Q: The site on this thioredoxin-like protein from the Chryseobacterium group mixes aromatic and aliphatic side chains with charged ones, spread over loops and helices. How can a nanobody cover the greasy parts without leaving polar groups stranded?

The target is: MKTKITTSILLLFFTFSFSQQKYDDWEIAKKESQISNKKILIILTGSEWCKPCVKMEKNVIENTEFISYANLNLIILEINLKRHMDYDTKLVKDYVYFRDKYQANSLPSLILVNSEGKEISKISTGLNSLEKIMKELIKYK

The starting nanobody is: QVQLVETGGGLVQPGGSLRLSCTASGFTFSDYDMTWYRQAPGKQRELVAVINYGDGSSNYTDSVRGRFTISRDNTKNMVYLQMNSLKPEDTAVYYCNVLVNFSWGQGTQVTVSS

Predicted structure:
């Protein structure tokens, strides 16, 4: 009686959840940038209350192409202003500091900087376009 | 350049009412939540009310909930604060703001005194 050896190929479908490391403290982001030799992308946003910020979150920040690129090449510093904030919080002070330093007077704003905080590039318009943002970021890889 | 001009403050007795107005310019008003803050003498500025850009939903600090109503008119670029059942502890300078700009205007004084 011939024993049939049936090789069952178990196809394991692994769903990988892409996650993005985000920092909210400049000194931590700077340290990580220096250790990894990655540029810092500063994101000034208000994802709960700012309509163009909501659009950028959906179309760009949550996009897997952006997440993959950022995880490999960038340190993300996100200053995300909350809907219900006190005036004298660290978050508001950090926002005002980066707004004034980089003249980023609209939300949202993206500012690409080196580990010392020197501006490399700034994107303040068209921030709902993944193509526009990725084209600019890749230029400075 | 963002400009926010507050009006409608004044002197009122306890239990009275006032309606504050804020005229906004220099940004796309309908894209952002709008807020009212207040600052009493010797105190930090505090959030009073917020109104959503989209569905017009609102939220309030606990001390004013049920007494104050924030509203907006996107066709006129205006935000309002209806203040009812005023108490002496509501005495403050009131400011409107959009969180993209923390350059405060002159505000409008509300004084609740017998």
């Amino acid at each position: 009686m011939k024993t049939k050896i049936t090789t069952s190929i178990l196809l394991l479908f692994f769903t990988f959840s892409f996650s993005q490391q985000k920092y909210d403290d400049w000194e931590i982001a700077k340290k990580e940038s220096q250790i990894s030799n990655k540029k810092i992308l500063i994101i000034l946003t208000g994802s709960e209350w700012c309509k163009p910020c909501v659009k950028m979150e959906k179309n760009v920040i949550e996009n897997t192409e952006f997440i993959s690129y950022a995880n490999l090449n960038l340190i993300i510093l996100e200053i995300n202003l909350k809907r219900h904030m006190d005036y004298d919080t660290k978050l508001v002070k950090d926002y005002v500091y980066f707004r004034d330093k980089y003249q980023a007077n609209s939300l949202p704003s993206l500012i690409l900087v080196n580990s010392e905080g020197k501006e490399i590039s700034k994107i303040s318009t068209g921030l709902n376009s993944l193509e526009k943002i990725m084209k600019e970021l890749i230029k400075y890889k | 350049q963002v400009q926010l001009v507050e009006t409608g403050g004044g002197l009122v007795q306890p239990g009275g009412s006032l309606r504050l107005s804020c005229t906004a310019s220099g940004f796309t008003f309908s894209d952002y939540d709008m807020t009212w803050y207040r600052q009493a003498p010797g105190k930090q500025r505090e959030l009073v009310a917020v109104i959503n850009y989209g569905d017009g939903s609102s939220n309030y600090t606990d001390s004013v909930r049920g007494r104050f109503t924030i509203s907006r008119d996107n066709t006129k670029n205006m935000v309002y604060l209806q203040m009812n059942s005023l108490k002496p502890e509501d005495t403050a300078v009131y400011y409107c703001n959009v969180l993209v700009n923390f350059s405060w205007g002159q505000g409008t004084q509300v004084t609740v005194s017998s």

A: We can approach that one substitution at a time, comparing each design with the baseline, the best sequence so far. All structures and effects on binding here are computed, with nothing measured. Numbering runs sequentially along each chain and follows no antibody scheme.

Q: Does N59L, in the binder's CDR2, compromise recognition of the target?

A: Yes, predicted recognition suffers. The binder has no reliable placement with either Asn59 or Leu59, so contacts cannot say why.

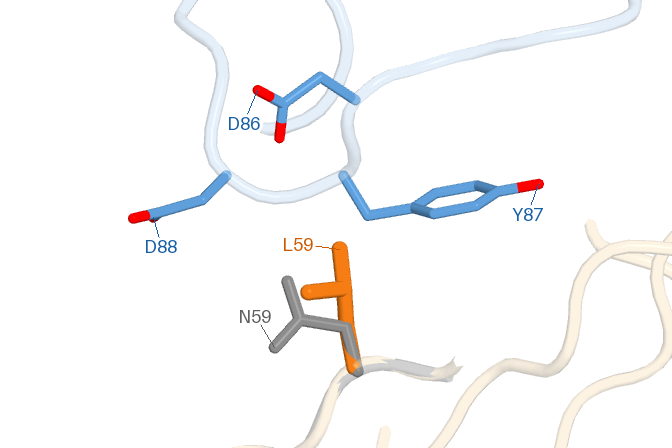
N59L with the old binder overlaid on the new pose, showing the old side chain in gray, the new one in orange, and target Asp86, Tyr87 and Asp88 in blue. Each close-up shows one of several predicted models, with close polar atoms joined by dashes; the description keeps to bonds found in a majority of the models.

Q: If we introduce V50I, also in CDR2, should we expect the binder to improve?

A: No, expect no meaningful change. Isoleucine adds one carbon to an already hydrophobic side chain, and the binding mode stays uncertain.

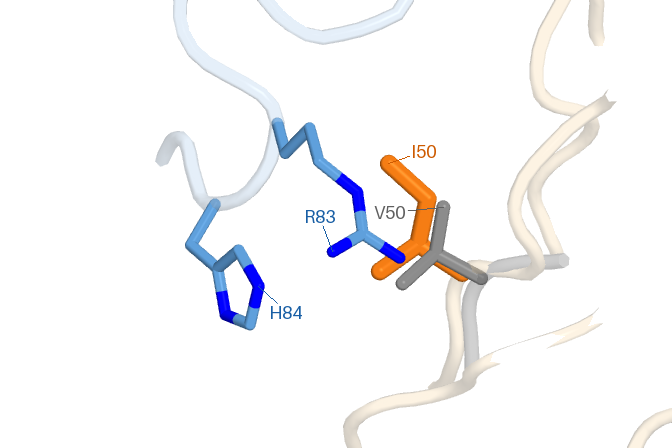
V50I with target Arg83 and His84.

Q: Does the S57T design bind less well than the baseline?

A: No, it is predicted to bind about as well. Threonine keeps the hydroxyl at this CDR2 position and adds a methyl, but finds no consistent partner on the target.

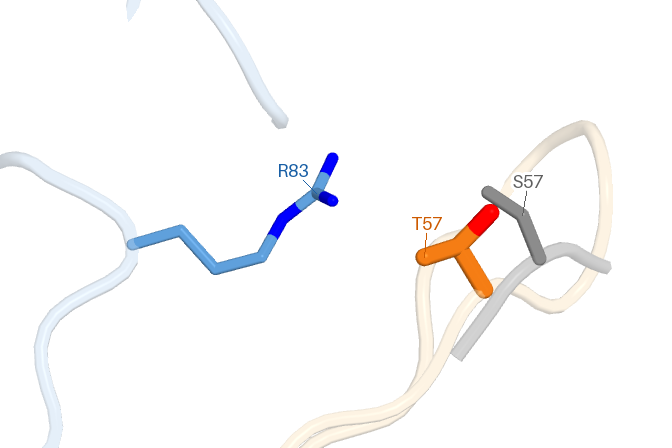
S57T with target Arg83.

Q: Say we put D33I into CDR1. Gain, loss, or no real change?

A: A predicted loss. A carboxylate gives way to a branched hydrocarbon, but neither version docks convincingly enough to reveal which interaction matters.

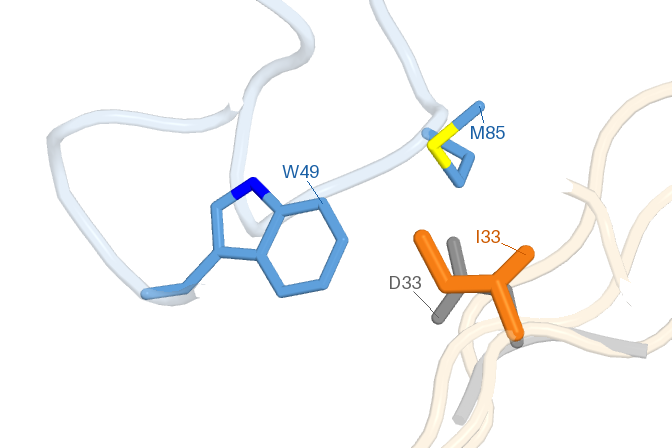
D33I with target Trp49 and Met85, the old binder overlaid on the new pose.

Q: Does Y32A, next door, improve binding?

A: No, it makes modelled binding worse. Alanine removes an aromatic ring from CDR1, and perhaps useful surface with it, though without a trustworthy pose that is only a guess. The starting sequence is still the baseline.

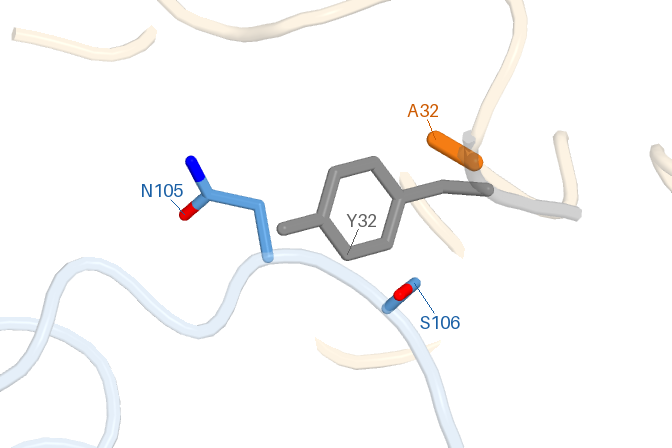
Y32A with target Asn105 and Ser106, the old binder overlaid on the new pose.

Q: Does V50D compromise recognition?

A: No, predicted recognition improves, and the binder now settles into a defined pose. Its new Asp50 forms a salt bridge with target Arg83 and a hydrogen bond to target His84. Neither valine nor isoleucine can offer these, which suggests that this spot rewards a side chain able to pair with the target's polar groups. V50D joins the baseline.

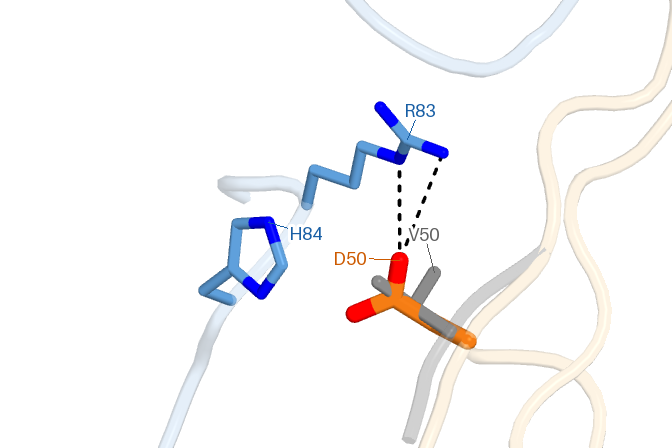
V50D with target Arg83 and His84.

Q: Should we expect an improvement from adding S30Q?

A: No, expect much the same binding. Neither serine nor the longer glutamine at this CDR1 position keeps in touch with the target, so the baseline retains Ser30.

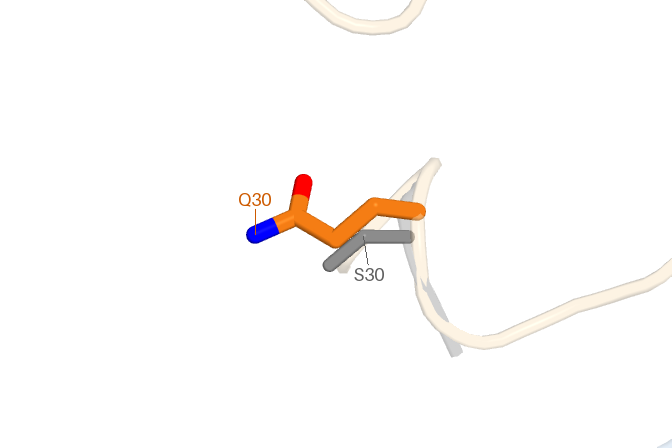
S30Q, with no target residue near enough to be drawn.

Q: Does the Y53E design bind less well than the baseline?

A: Yes, far less well in the prediction. Tyr53 in CDR2 lies against target Trp49, Cys50 and Lys51, and with glutamate there the binder loses its defined pose. An acid might look attractive beside a lysine, but the ring's broad surface is probably what this patch needs.

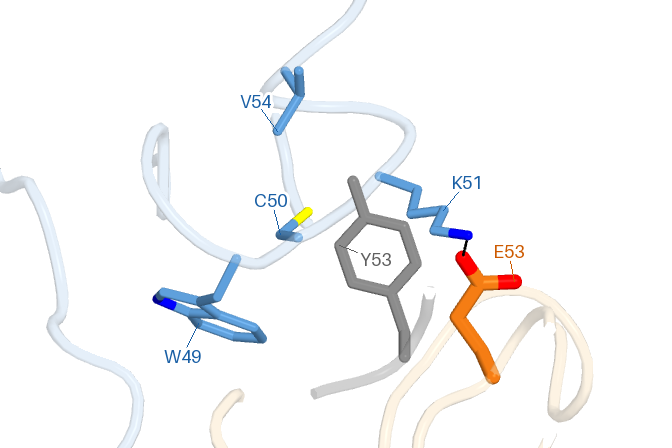
Y53E with target Trp49, Cys50, Lys51 and Val54.

Q: Suppose we make D50E. Gain, loss, or no real change?

A: A computed loss. The binder's Asp50 engages target Arg83 and His84, whereas Glu50 leaves the docking uncertain. The charge is the same, so reach probably matters too: one extra methylene may carry the carboxylate past its best position. Asp50 stays.

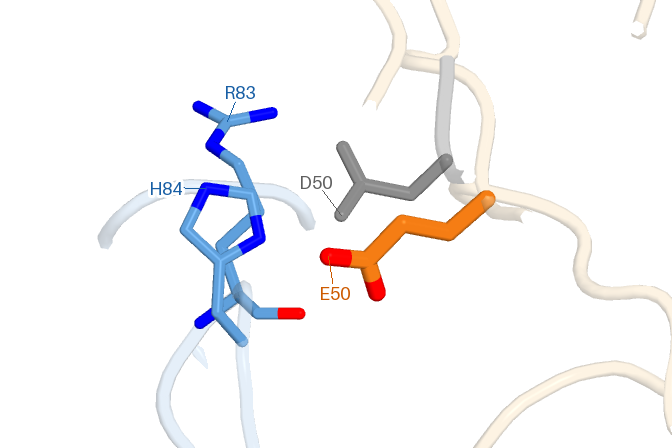
D50E with target Arg83 and His84.

Q: Does L99P, in CDR3, improve binding?

A: Yes, predicted binding improves greatly. The binder's Leu99 touches target Trp49 and Met85, while Pro99 rests against Trp49 and Arg83. The effect spreads: binder Thr35 and Leu47 now close around target His84, and binder Tyr37 hydrogen-bonds to it.

Some polar links disappear, namely the hydrogen bond from binder Tyr32 to the backbone of target Leu107, and two ties to target Arg83, the salt bridge from binder Asp50 and a backbone hydrogen bond from binder Ser57. Proline is compact and restricts the backbone, so it may let the binder seat more snugly around the histidine, outweighing those losses. L99P is carried forward.

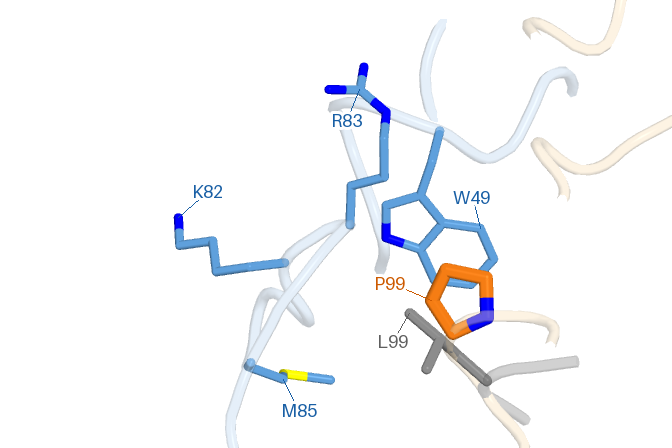
L99P with target Trp49, Lys82, Arg83 and Met85.

Q: Does P99I compromise recognition?

A: Yes, predicted recognition falls sharply. Ile99 still touches target Trp49 and Arg83, but binder Thr35 and Tyr37 let go of target His84, and the backbone of binder Asn101 loses its hydrogen bond to target Tyr87. The binder's Tyr32 hydrogen bond and Asp50 salt bridge return without rescuing it. Since leucine and isoleucine both trail proline, its shape seems to matter more than hydrophobic bulk. Pro99 stays.

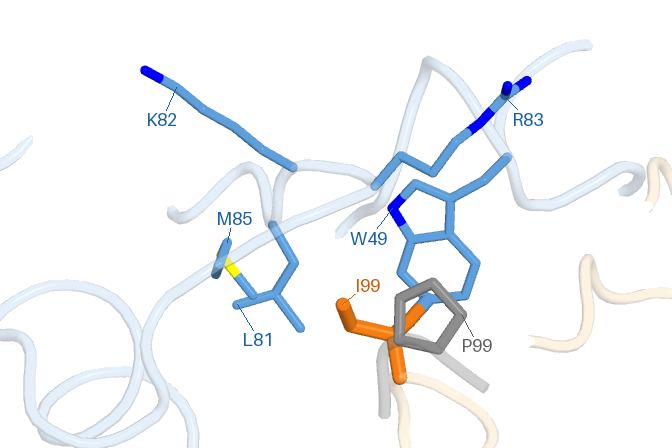
P99I with target Trp49, Leu81, Lys82, Arg83 and Met85.

Q: If we introduce V100F, should we expect the binder to improve?

A: Yes, improvement is expected. Valine and phenylalanine at this CDR3 position both contact target Trp49 and Leu107. The partners are unchanged, so the likely explanation is that the larger, flat ring covers those hydrophobic side chains more fully. V100F enters the baseline.

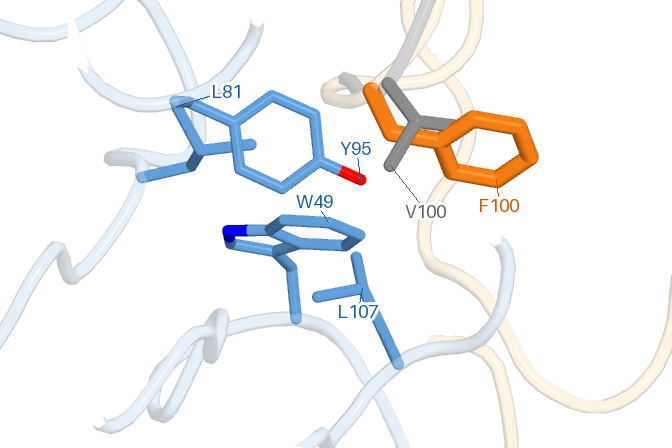
V100F with target Trp49, Leu81, Tyr95 and Leu107.

Q: Does the D31W design bind less well than that baseline?

A: No, about as well, by prediction. In CDR1, both Asp31 and Trp31 sit against target Lys51 and Pro52 and share a backbone-to-backbone hydrogen bond with the lysine. That bond needs no particular side chain, which may explain why so drastic a substitution matters so little. The baseline keeps Asp31.

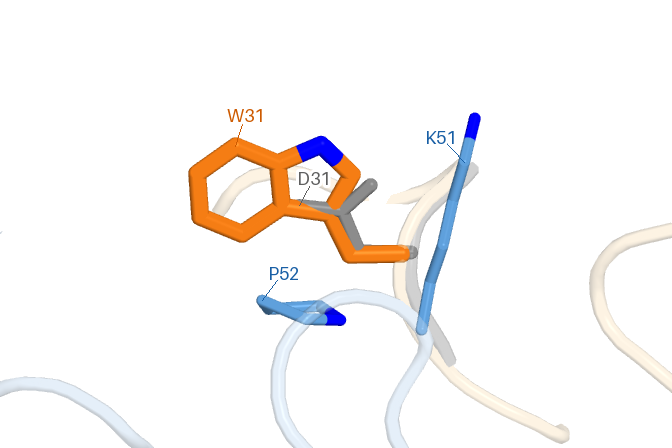
D31W with target Lys51 and Pro52.

Q: Say we build in Y32R. Gain, loss, or no real change?

A: A large predicted loss. The binder's Tyr32 leans on target Trp49 and Cys50, and with arginine no dependable pose remains. Alanine also does worse here, in the starting sequence, so the aromatic ring appears to supply something that neither a small side chain nor a long, charged one can. Tyr32 is retained.

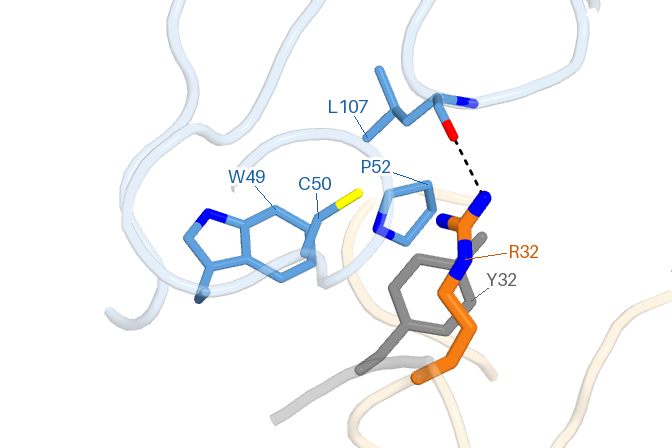
Y32R with target Trp49, Cys50, Pro52 and Leu107.

Q: Does D33N improve binding?

A: No, it weakens predicted binding. The binder's Asp33 touches target Trp49, hydrogen-bonds to it backbone to backbone, and forms a salt bridge with target Arg83. Asn33 keeps the tryptophan contacts but loses the bridge. Binder Asp50 trades its close packing against Arg83 for a salt bridge, while binder Thr35 and Tyr37 lose hold of target His84. With isoleucine also unfavorable here, the negative charge itself probably counts.

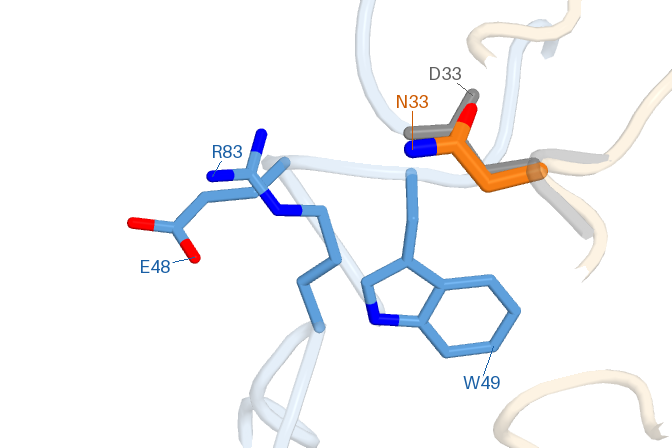
D33N with target Glu48, Trp49 and Arg83.

Q: Which design comes out best overall?

A: V50D+L99P+V100F, which is predicted to bind far better than the start and has a confidently modelled interface.

Its sequence is: QVQLVETGGGLVQPGGSLRLSCTASGFTFSDYDMTWYRQAPGKQRELVADINYGDGSSNYTDSVRGRFTISRDNTKNMVYLQMNSLKPEDTAVYYCNVPFNFSWGQGTQVTVSS

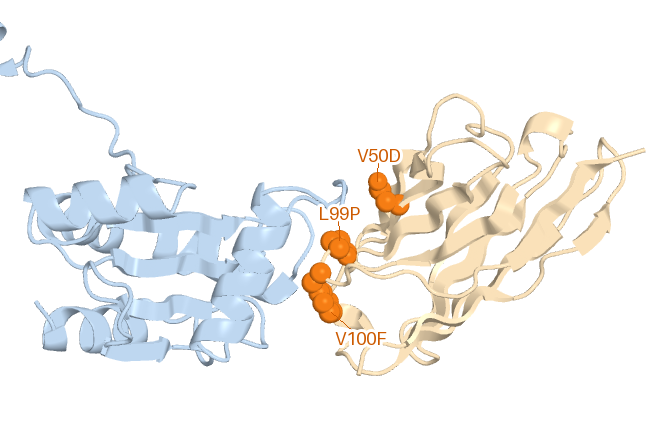
The whole final complex, with the target in pale blue, the binder in pale orange and the side chains of V50D+L99P+V100F as orange spheres.

Q: So what does this target want from a binder?

A: The predictions favor rings around target Trp49: tyrosines at binder positions 32 and 53, proline at 99 and phenylalanine at 100. For target Arg83 and His84 they favor short acids, with binder Asp33 pairing with the arginine and Asp50 hydrogen-bonding to the histidine, supported by the binder's Thr35 and framework residues Tyr37 and Leu47.

The modelled interface also extends to target Tyr87, which takes hydrogen bonds from binder Asn97 and the Asn101 backbone and touches binder Trp104. Binder Phe102 nestles among target Leu81, Tyr87, Val92, Tyr95 and Val96. No substitution probes these binder positions, so their importance is inferred from contacts alone.

Binder positions 30, 31 and 57 tolerate the substitutions tried, without benefit. The predictions argue against swapping the CDR1 and CDR2 contact tyrosines for charged residues, trimming Tyr32 to alanine, neutralizing Asp33, lengthening Asp50, or replacing Pro99 with a bulky aliphatic side chain.